Reshaping a nanobody against a ubiquitin-like protein

The binder, a nanobody, covers a surface where strands meet a helix on a ubiquitin-like domain-containing protein from Nepetoideae. Every structure and binding outcome here is computed, not measured.

Target sequence: MEGRATTSGKSRLDQPLQHKTVVAIKSQDGDTAYYRVEREKKIGVLLSIYCKGRNIKKSDVTFIHDGVRIQPTKTFIQLGIKDGDEIDAMVHQNGGGYLC

Starting binder: QVQLVESGGGSVQAGGSLRLSCAASGNTGSLTARGWFRQGPGKEREGVASINFTYDIEYYTDSVKGRFTISQDNAKNTIYLQMNSLKPEDTAMYFCAGSNGSGWGTLKRGNWTYWGRGTQVTVSS

Structure prediction before any mutation:
């Protein structure tokens, strides 16, 4: 999955796109989304995209990696997120909402 | 308006590879995302992969993760889907889609505005 090769029919597992990583965001209901993203990007960008795609307010969701609440201003590198890691998305009720 | 035209479909043996192309024309500057959907026999259309142009973030559904790769060539207004390690269950009509809205962070078909006519991919065992 790493690298965007235009060559036909071959594996690209060791392609030079090593500055990107694949991360999963897993909701409470078991829905899992996979993203490939530059490791130097701030994670808040991805979290915002996840929320927009599900019509969830960021204030209604807590994101957790390795049991620790994610600070959105950190990069994937600073958080120590490795290829294939999972982020838990915990939607909470806030002022009369309901779980999605 | 945006027009999307898919190409590159065909028949292949299980384990093989194909590369789909989707050329865009018209008001392509309005697109914030482009992606691929597929519809197999007797199944509902499902999202496969997408790319967000603003942040360069790729999104993949679980069933194709690690096997399919979306890419783009901006000079040609074209996106690609490289499909490796193909399985018979990948047999479907593949559709290119474009979005100019805020819902492109998922592969839900209702958030996509423009659609191609599709290209058939058949994977035989």
């Amino acid at each position: 999955m790493e690298g965007r090769a235009t060559t036909s029919g071959k594996s690209r597992l060791d392609q030079p796109l090593q500055h990107k990583t694949v991360v999963a965001i897993k909701s409470q209901d078991g829905d899992t989304a996979y993203y490939r993203v530059e490791r130097e990007k701030k994670i808040g960008v991805l979290l915002s995209i996840y929320c927009k795609g599900r019509n969830i307010k960021k204030s209604d969701v807590t994101f957790i990696h390795d049991g620790v609440r994610i600070q959105p201003t950190k990069t994937f590198i600073q958080l120590g997120i490795k290829d294939g890691d999972e982020i838990d998305a915990m939607v909470h009720q806030n002022g009369g909402g309901y779980l999605c | 308006q945006v027009q999307l035209v898919e190409s590159g479909g065909g028949s292949v043996q299980a384990g093989g590879s194909l590369r789909l192309s989707c050329a865009a024309s018209g008001n392509t500057g309005s697109l914030t995302a482009r992606g691929w959907f597929r519809q197999g026999p007797g199944k509902e259309r499902e999202g496969v992969a997408s790319i967000n142009f603003t942040y360069d973030i790729e999104y993949y559904t679980d069933s194709v993760k690690g096997r399919f790769t979306i890419s783009q060539d901006n000079a040609k207004n074209t996106i690609y889907l490289q499909m490796n390690s193909l399985k018979p269950e990948d047999t479907a009509m593949y559709f290119c889609a474009g979005s100019n809205g805020s819902g492109w962070g998922t592969l839900k078909r209702g958030n996509w505005t423009y659609w191609g006519r599709g290209t058939q991919v058949t994977v035989s065992s």

Numbering is sequential along each chain and follows no antibody scheme. Each variant makes replacements in the parent, the best binder so far.

Weaker or stronger: the binder with I57M, replacing a CDR2 isoleucine nestled against target Y35, V37, L46 and I49?

Prediction: Weaker, with no reliable bound pose. The longer, more flexible methionine may fit this hydrophobic patch less snugly.

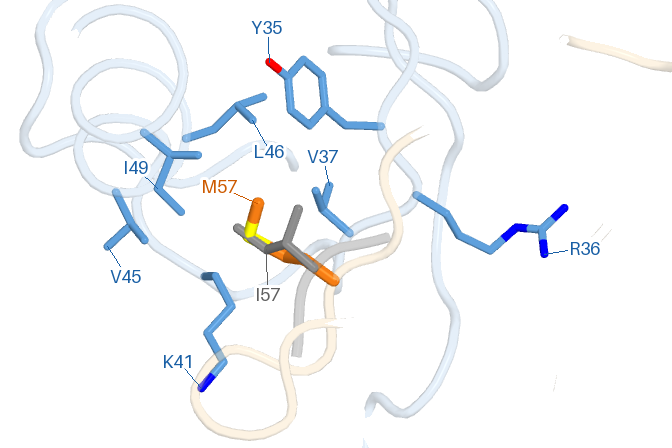
I57M, with the old side chain gray, the new one orange, and target residues including Y35, V37, L46 and I49 blue. Only one of the repeated predictions is pictured each time, with dashes for its possible hydrogen bonds; the text follows the consensus of the predictions, so the two can differ.

Does Y59P, replacing a CDR2 tyrosine that rests on target A33 and Y35, cost any binding?

Prediction: Yes, binding weakens, and the pose becomes uncertain. Proline may distort the backbone between binder E58 and Y60, both paired with a target strand.

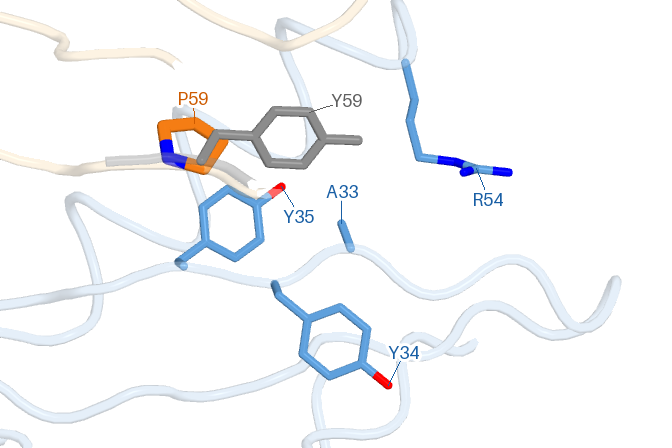
Y59P beside target A33, Y34 and Y35.

Binder D56 forms a salt bridge with target K20 near negatively charged E38, while W104 in CDR3 touches target I49. Is binding tighter, looser or the same with D56N and W104I?

Prediction: Tighter, and this becomes the parent. The pose shifts, N56 hydrogen-bonds to target E38, and I104 keeps the I49 contact. Reduced repulsion or a better hydrophobic fit could contribute, but the two are not separated.

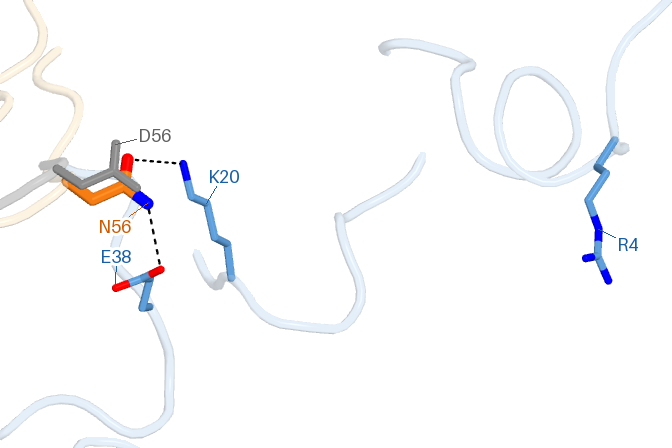
D56N near target K20 and E38.

Would you expect Y59R, removing the ring against target A33 and Y35, to loosen the hold?

Prediction: No, the hold is about unchanged, and the parent stays. Arginine still lies against Y35, so its long side chain may partly substitute for the ring.

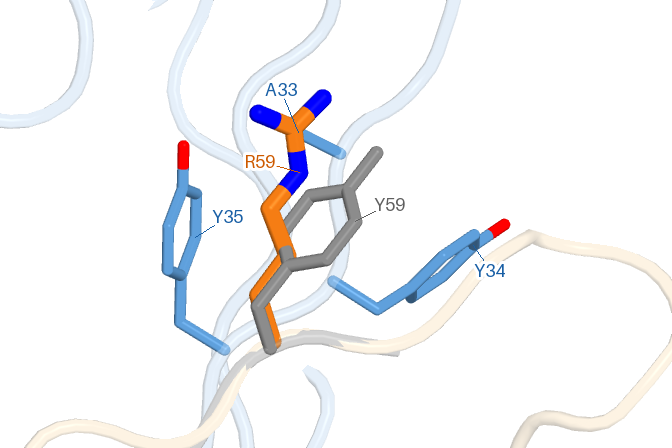
Y59R beside target A33, Y34 and Y35.

Weaker or stronger: the binder with N56R, replacing the hydrogen-bond partner of target E38?

Prediction: Weaker. The pose shifts, and arginine touches E38 without a hydrogen bond or salt bridge. Despite its complementary charge, it may be too long.

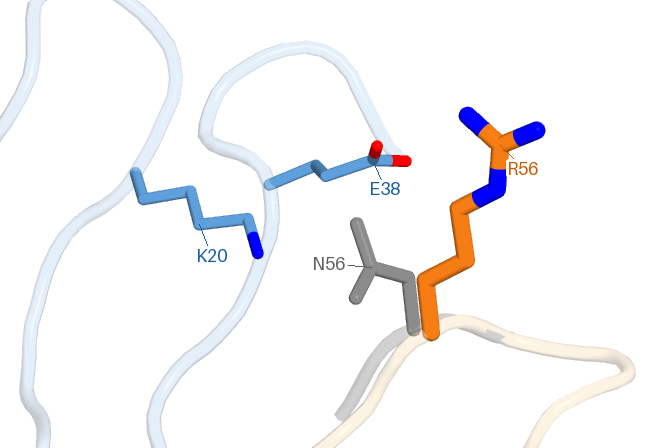
N56R near target K20 and E38.

Binder E58 forms salt bridges with target K20 and R36, T106 hydrogen-bonds to the backbone of target G53, and K108 grazes target G53 and R54. Do E58Y, T106Y and K108Q together cost anything?

Prediction: Yes, much binding is lost, and no dependable pose emerges. Removing the salt bridges is a plausible cause, though any of the replacements could contribute.

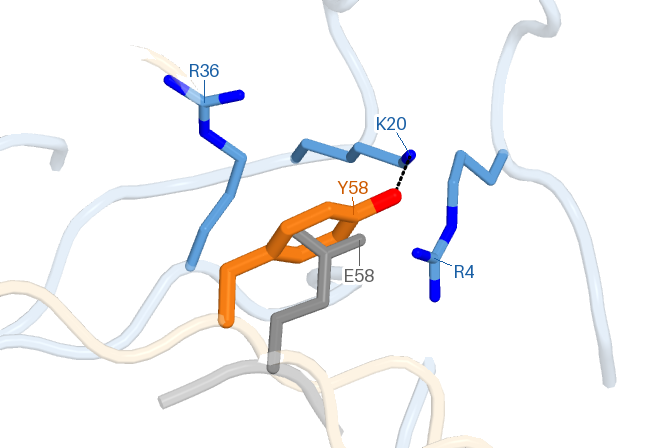
E58Y near target K20 and R36.

Binder N56 bonds to target E38, Y59 meets target A33 and Y35, and I104 meets target I49. What is the verdict on N56L, Y59W and I104R: tighter, looser or the same?

Prediction: Far looser, with no convincing placement. A lost polar partner, a larger ring and a charge beside hydrophobic I49 may each hurt.

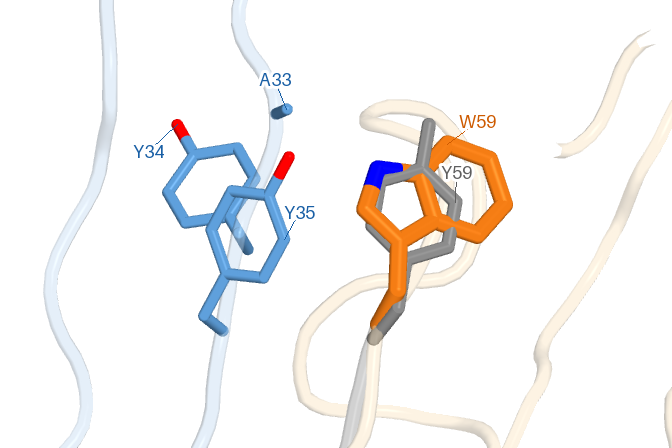
Y59W beside target A33, Y34 and Y35.

Binder I57 sits against target Y35, V37 and L46, while K108 skims target G53 and R54. Would you expect I57G with K108Q to loosen the hold?

Prediction: Yes, greatly, leaving the pose unresolved. Glycine probably leaves the hydrophobic patch uncovered, although K108Q is not tested alone.

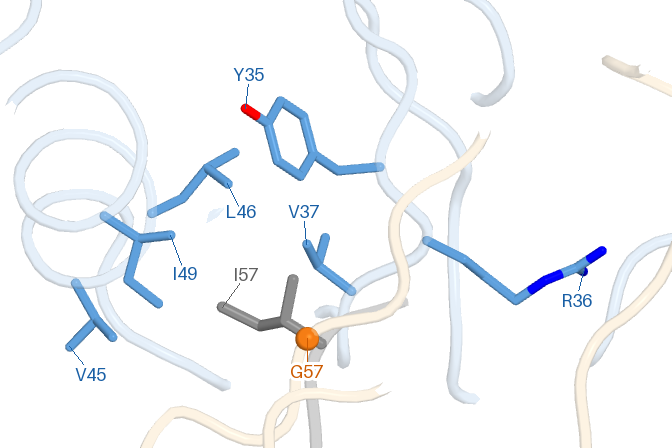
I57G laid onto the parent's pose, near target Y35, V37 and L46.

Weaker or stronger: the binder with Y55H, replacing a CDR2 ring against V45 and I49 on the target helix?

Prediction: Stronger, and it is carried forward. Histidine keeps both contacts and restores a backbone hydrogen bond to target K41 seen in the starting design. Its smaller ring may let the loop settle better.

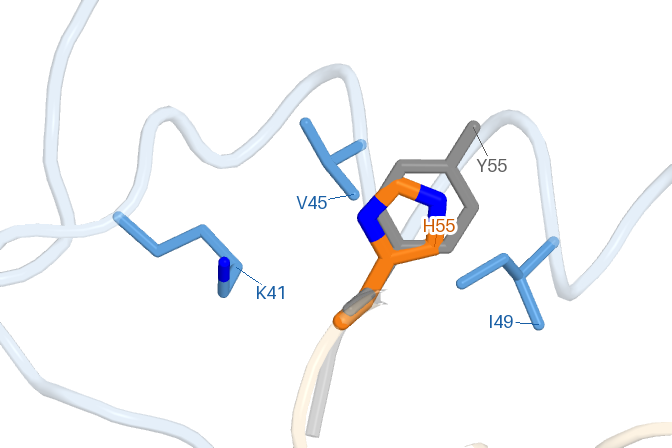
Y55H near target K41, V45 and I49.

Does G110R, at a CDR3 glycine with no consistent target contact, cost any binding?

Prediction: Yes, binding weakens. Arginine only brushes target N55, and binder H55 gains packing against target K41. These contacts do not explain the loss.

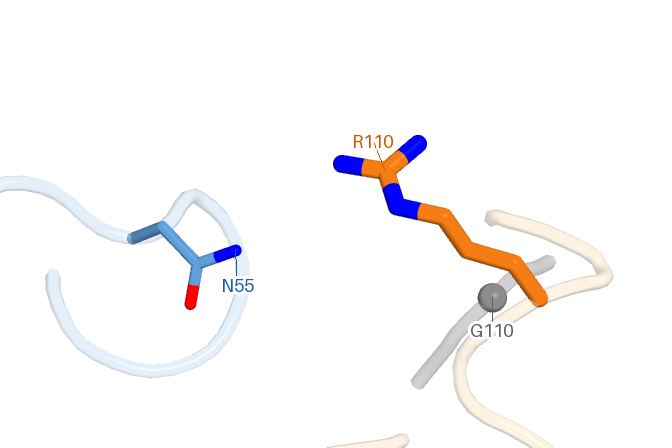
G110R near target N55.

What is the verdict on F53L, at a CDR2 position without a lasting target contact: tighter, looser or the same?

Prediction: Tighter, giving a new parent. Leucine makes no lasting contact either, so the contacts leave the gain unexplained.

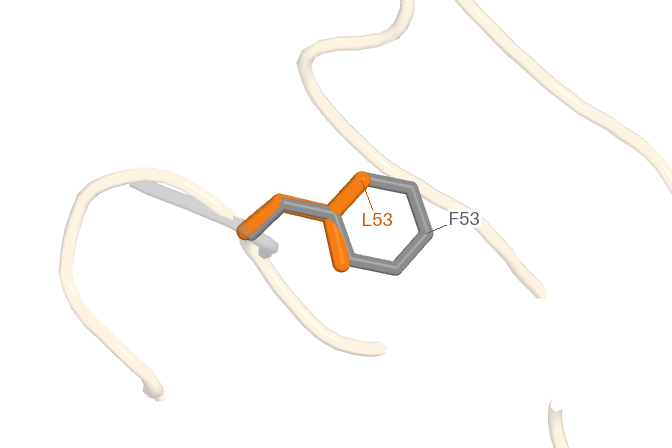
F53L, with no target residue close enough to draw.

Binder H55 has a backbone hydrogen bond to target K41 and lies against K41, V45 and I49, while binder K108 grazes target G53. Would you expect H55Y with K108A to loosen the hold?

Prediction: Yes, it loosens. Tyrosine keeps only V45, alanine makes no consistent contact, and binder I57 loses a contact with target K41. This fits the earlier preference for histidine, though K108A may share the blame.

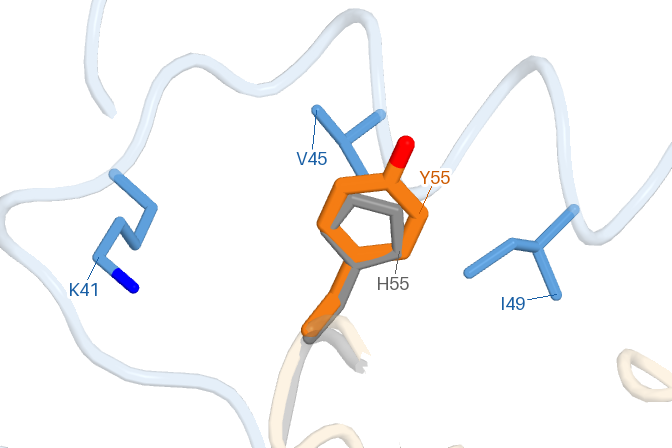
H55Y near target K41, V45 and I49.

Alongside those H55 contacts, binder Y59 meets target A33 and Y35 and now hydrogen-bonds to target R54, while binder T106 rests on target G53. Weaker or stronger: the binder with H55F, Y59G and T106V?

Prediction: Far weaker. In a shifted pose, F55 keeps only target V45, G59 scarcely reaches the strand, and V106 moves onto target Y35. Binder K108 gains a salt bridge with target D31 but approaches positively charged R54, while binder N56 and I57 lose contacts with target K20 and K41, respectively. The damage probably has several sources.

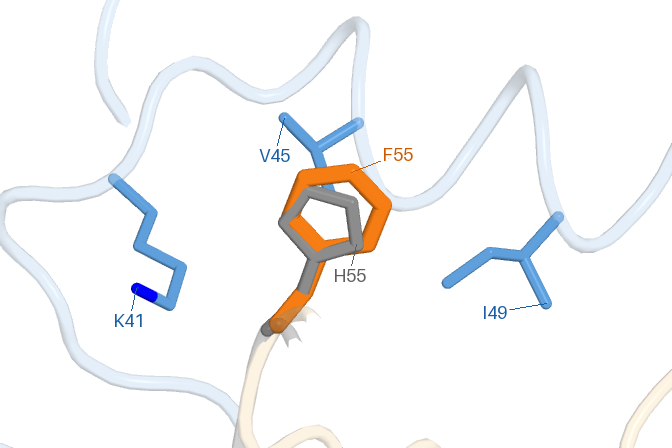
H55F near target K41, V45 and I49.

Binder E58 pairs its backbone with target R36 and its charge with target K20 and R36. Does E58Y alone cost anything?

Prediction: Yes, binding falls sharply, with no trustworthy pose. This replacement is enough for a large loss, probably because a neutral ring cannot satisfy those positive charges.

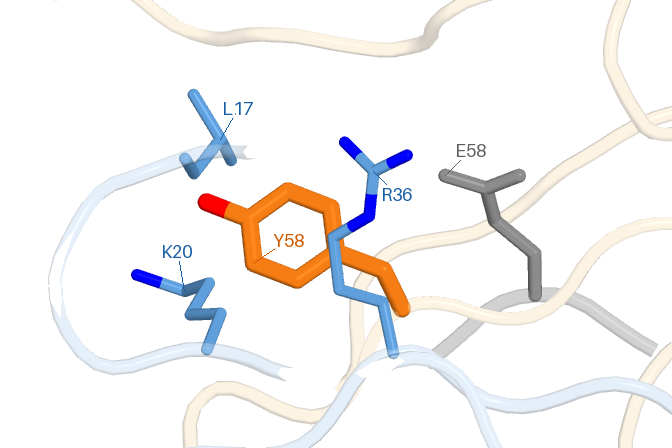
E58Y near target L17, K20 and R36.

Binder G29 in CDR1 has no regular target contact, N52 grazes target I49, and G105 skims target Y35 and I49. Is binding tighter, looser or the same with G29R, N52H and G105N?

Prediction: Tighter, and all three enter the parent. H52 settles against target I49, N105 hydrogen-bonds to target Y35, and R29 stays off the interface. Firming up marginal contacts probably helps, but no single replacement can be credited.

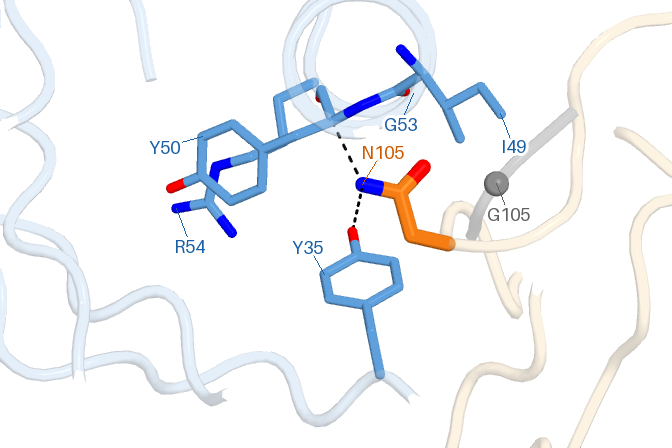
G105N near target Y35, I49 and R54.

Would you expect N56D, replacing the asparagine bonded to target E38, to loosen the hold?

Prediction: No, it is about unchanged, and the parent keeps N56. Aspartate gains a salt bridge and a backbone hydrogen bond with target K20, perhaps offsetting repulsion from E38. This cautions against crediting the earlier gain to D56N alone.

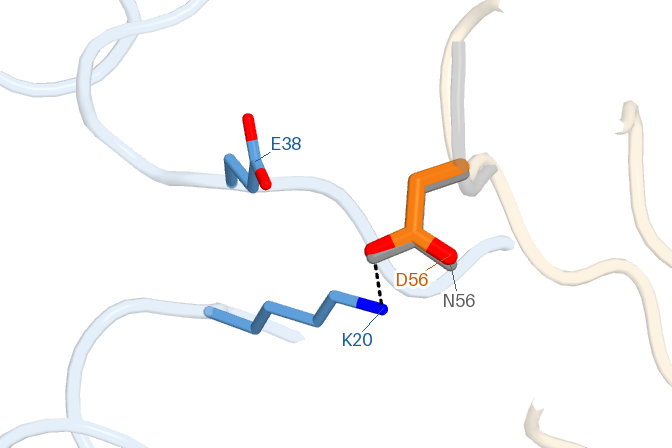
N56D near target K20 and E38.

Weaker or stronger: the binder with I57R, replacing the isoleucine against target V37 and L46?

Prediction: Far weaker, with no credible bound pose. A long, charged side chain probably cannot be accommodated in this hydrophobic patch.

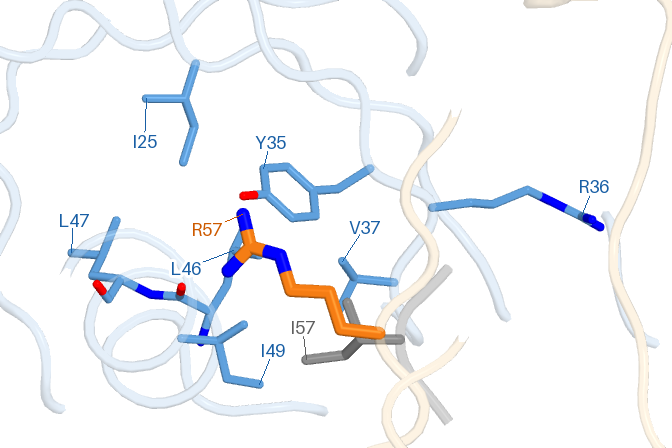
I57R laid onto the parent's pose, near target Y35, V37 and L46.

The best design carries G29R, N52H, F53L, Y55H, D56N, W104I and G105N. It has a confidently modelled interface and is predicted to bind far better than the start.

Final binder: QVQLVESGGGSVQAGGSLRLSCAASGNTRSLTARGWFRQGPGKEREGVASIHLTHNIEYYTDSVKGRFTISQDNAKNTIYLQMNSLKPEDTAMYFCAGSNGSGINTLKRGNWTYWGRGTQVTVSS

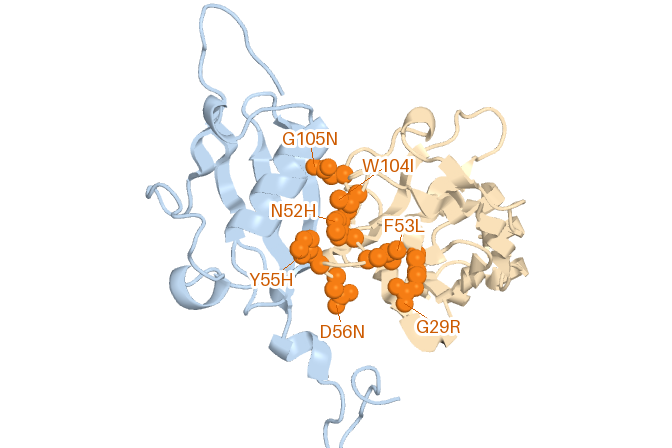
The final complex, with the target pale blue, the binder pale orange and side chains that differ from the start as orange spheres.

The predictions favor an interface carried by CDR2, with isoleucine at binder position 57 against target V37 and L46, and glutamate at 58 bridging target K20 and R36. The backbones of binder E58 and Y60 pair with the target strand at R36 and Y34, while framework residues D62 and K65 also rest on target Y34.

Around this core, they favor histidine at binder position 55 beside the helix, asparagine or aspartate at 56, and tyrosine or arginine at 59 to cover target Y35. Binder H52 and I104 against target I49, and binder N105 bonded to target Y35, belong to favored combinations. Leucine at binder position 53 helps without an evident contact.

They disfavor methionine or arginine at binder position 57, tyrosine in place of the charge at 58, proline at 59, and arginine at 56 or 110. Glycine at 57 or 59 also looks risky, though each appears only alongside other replacements.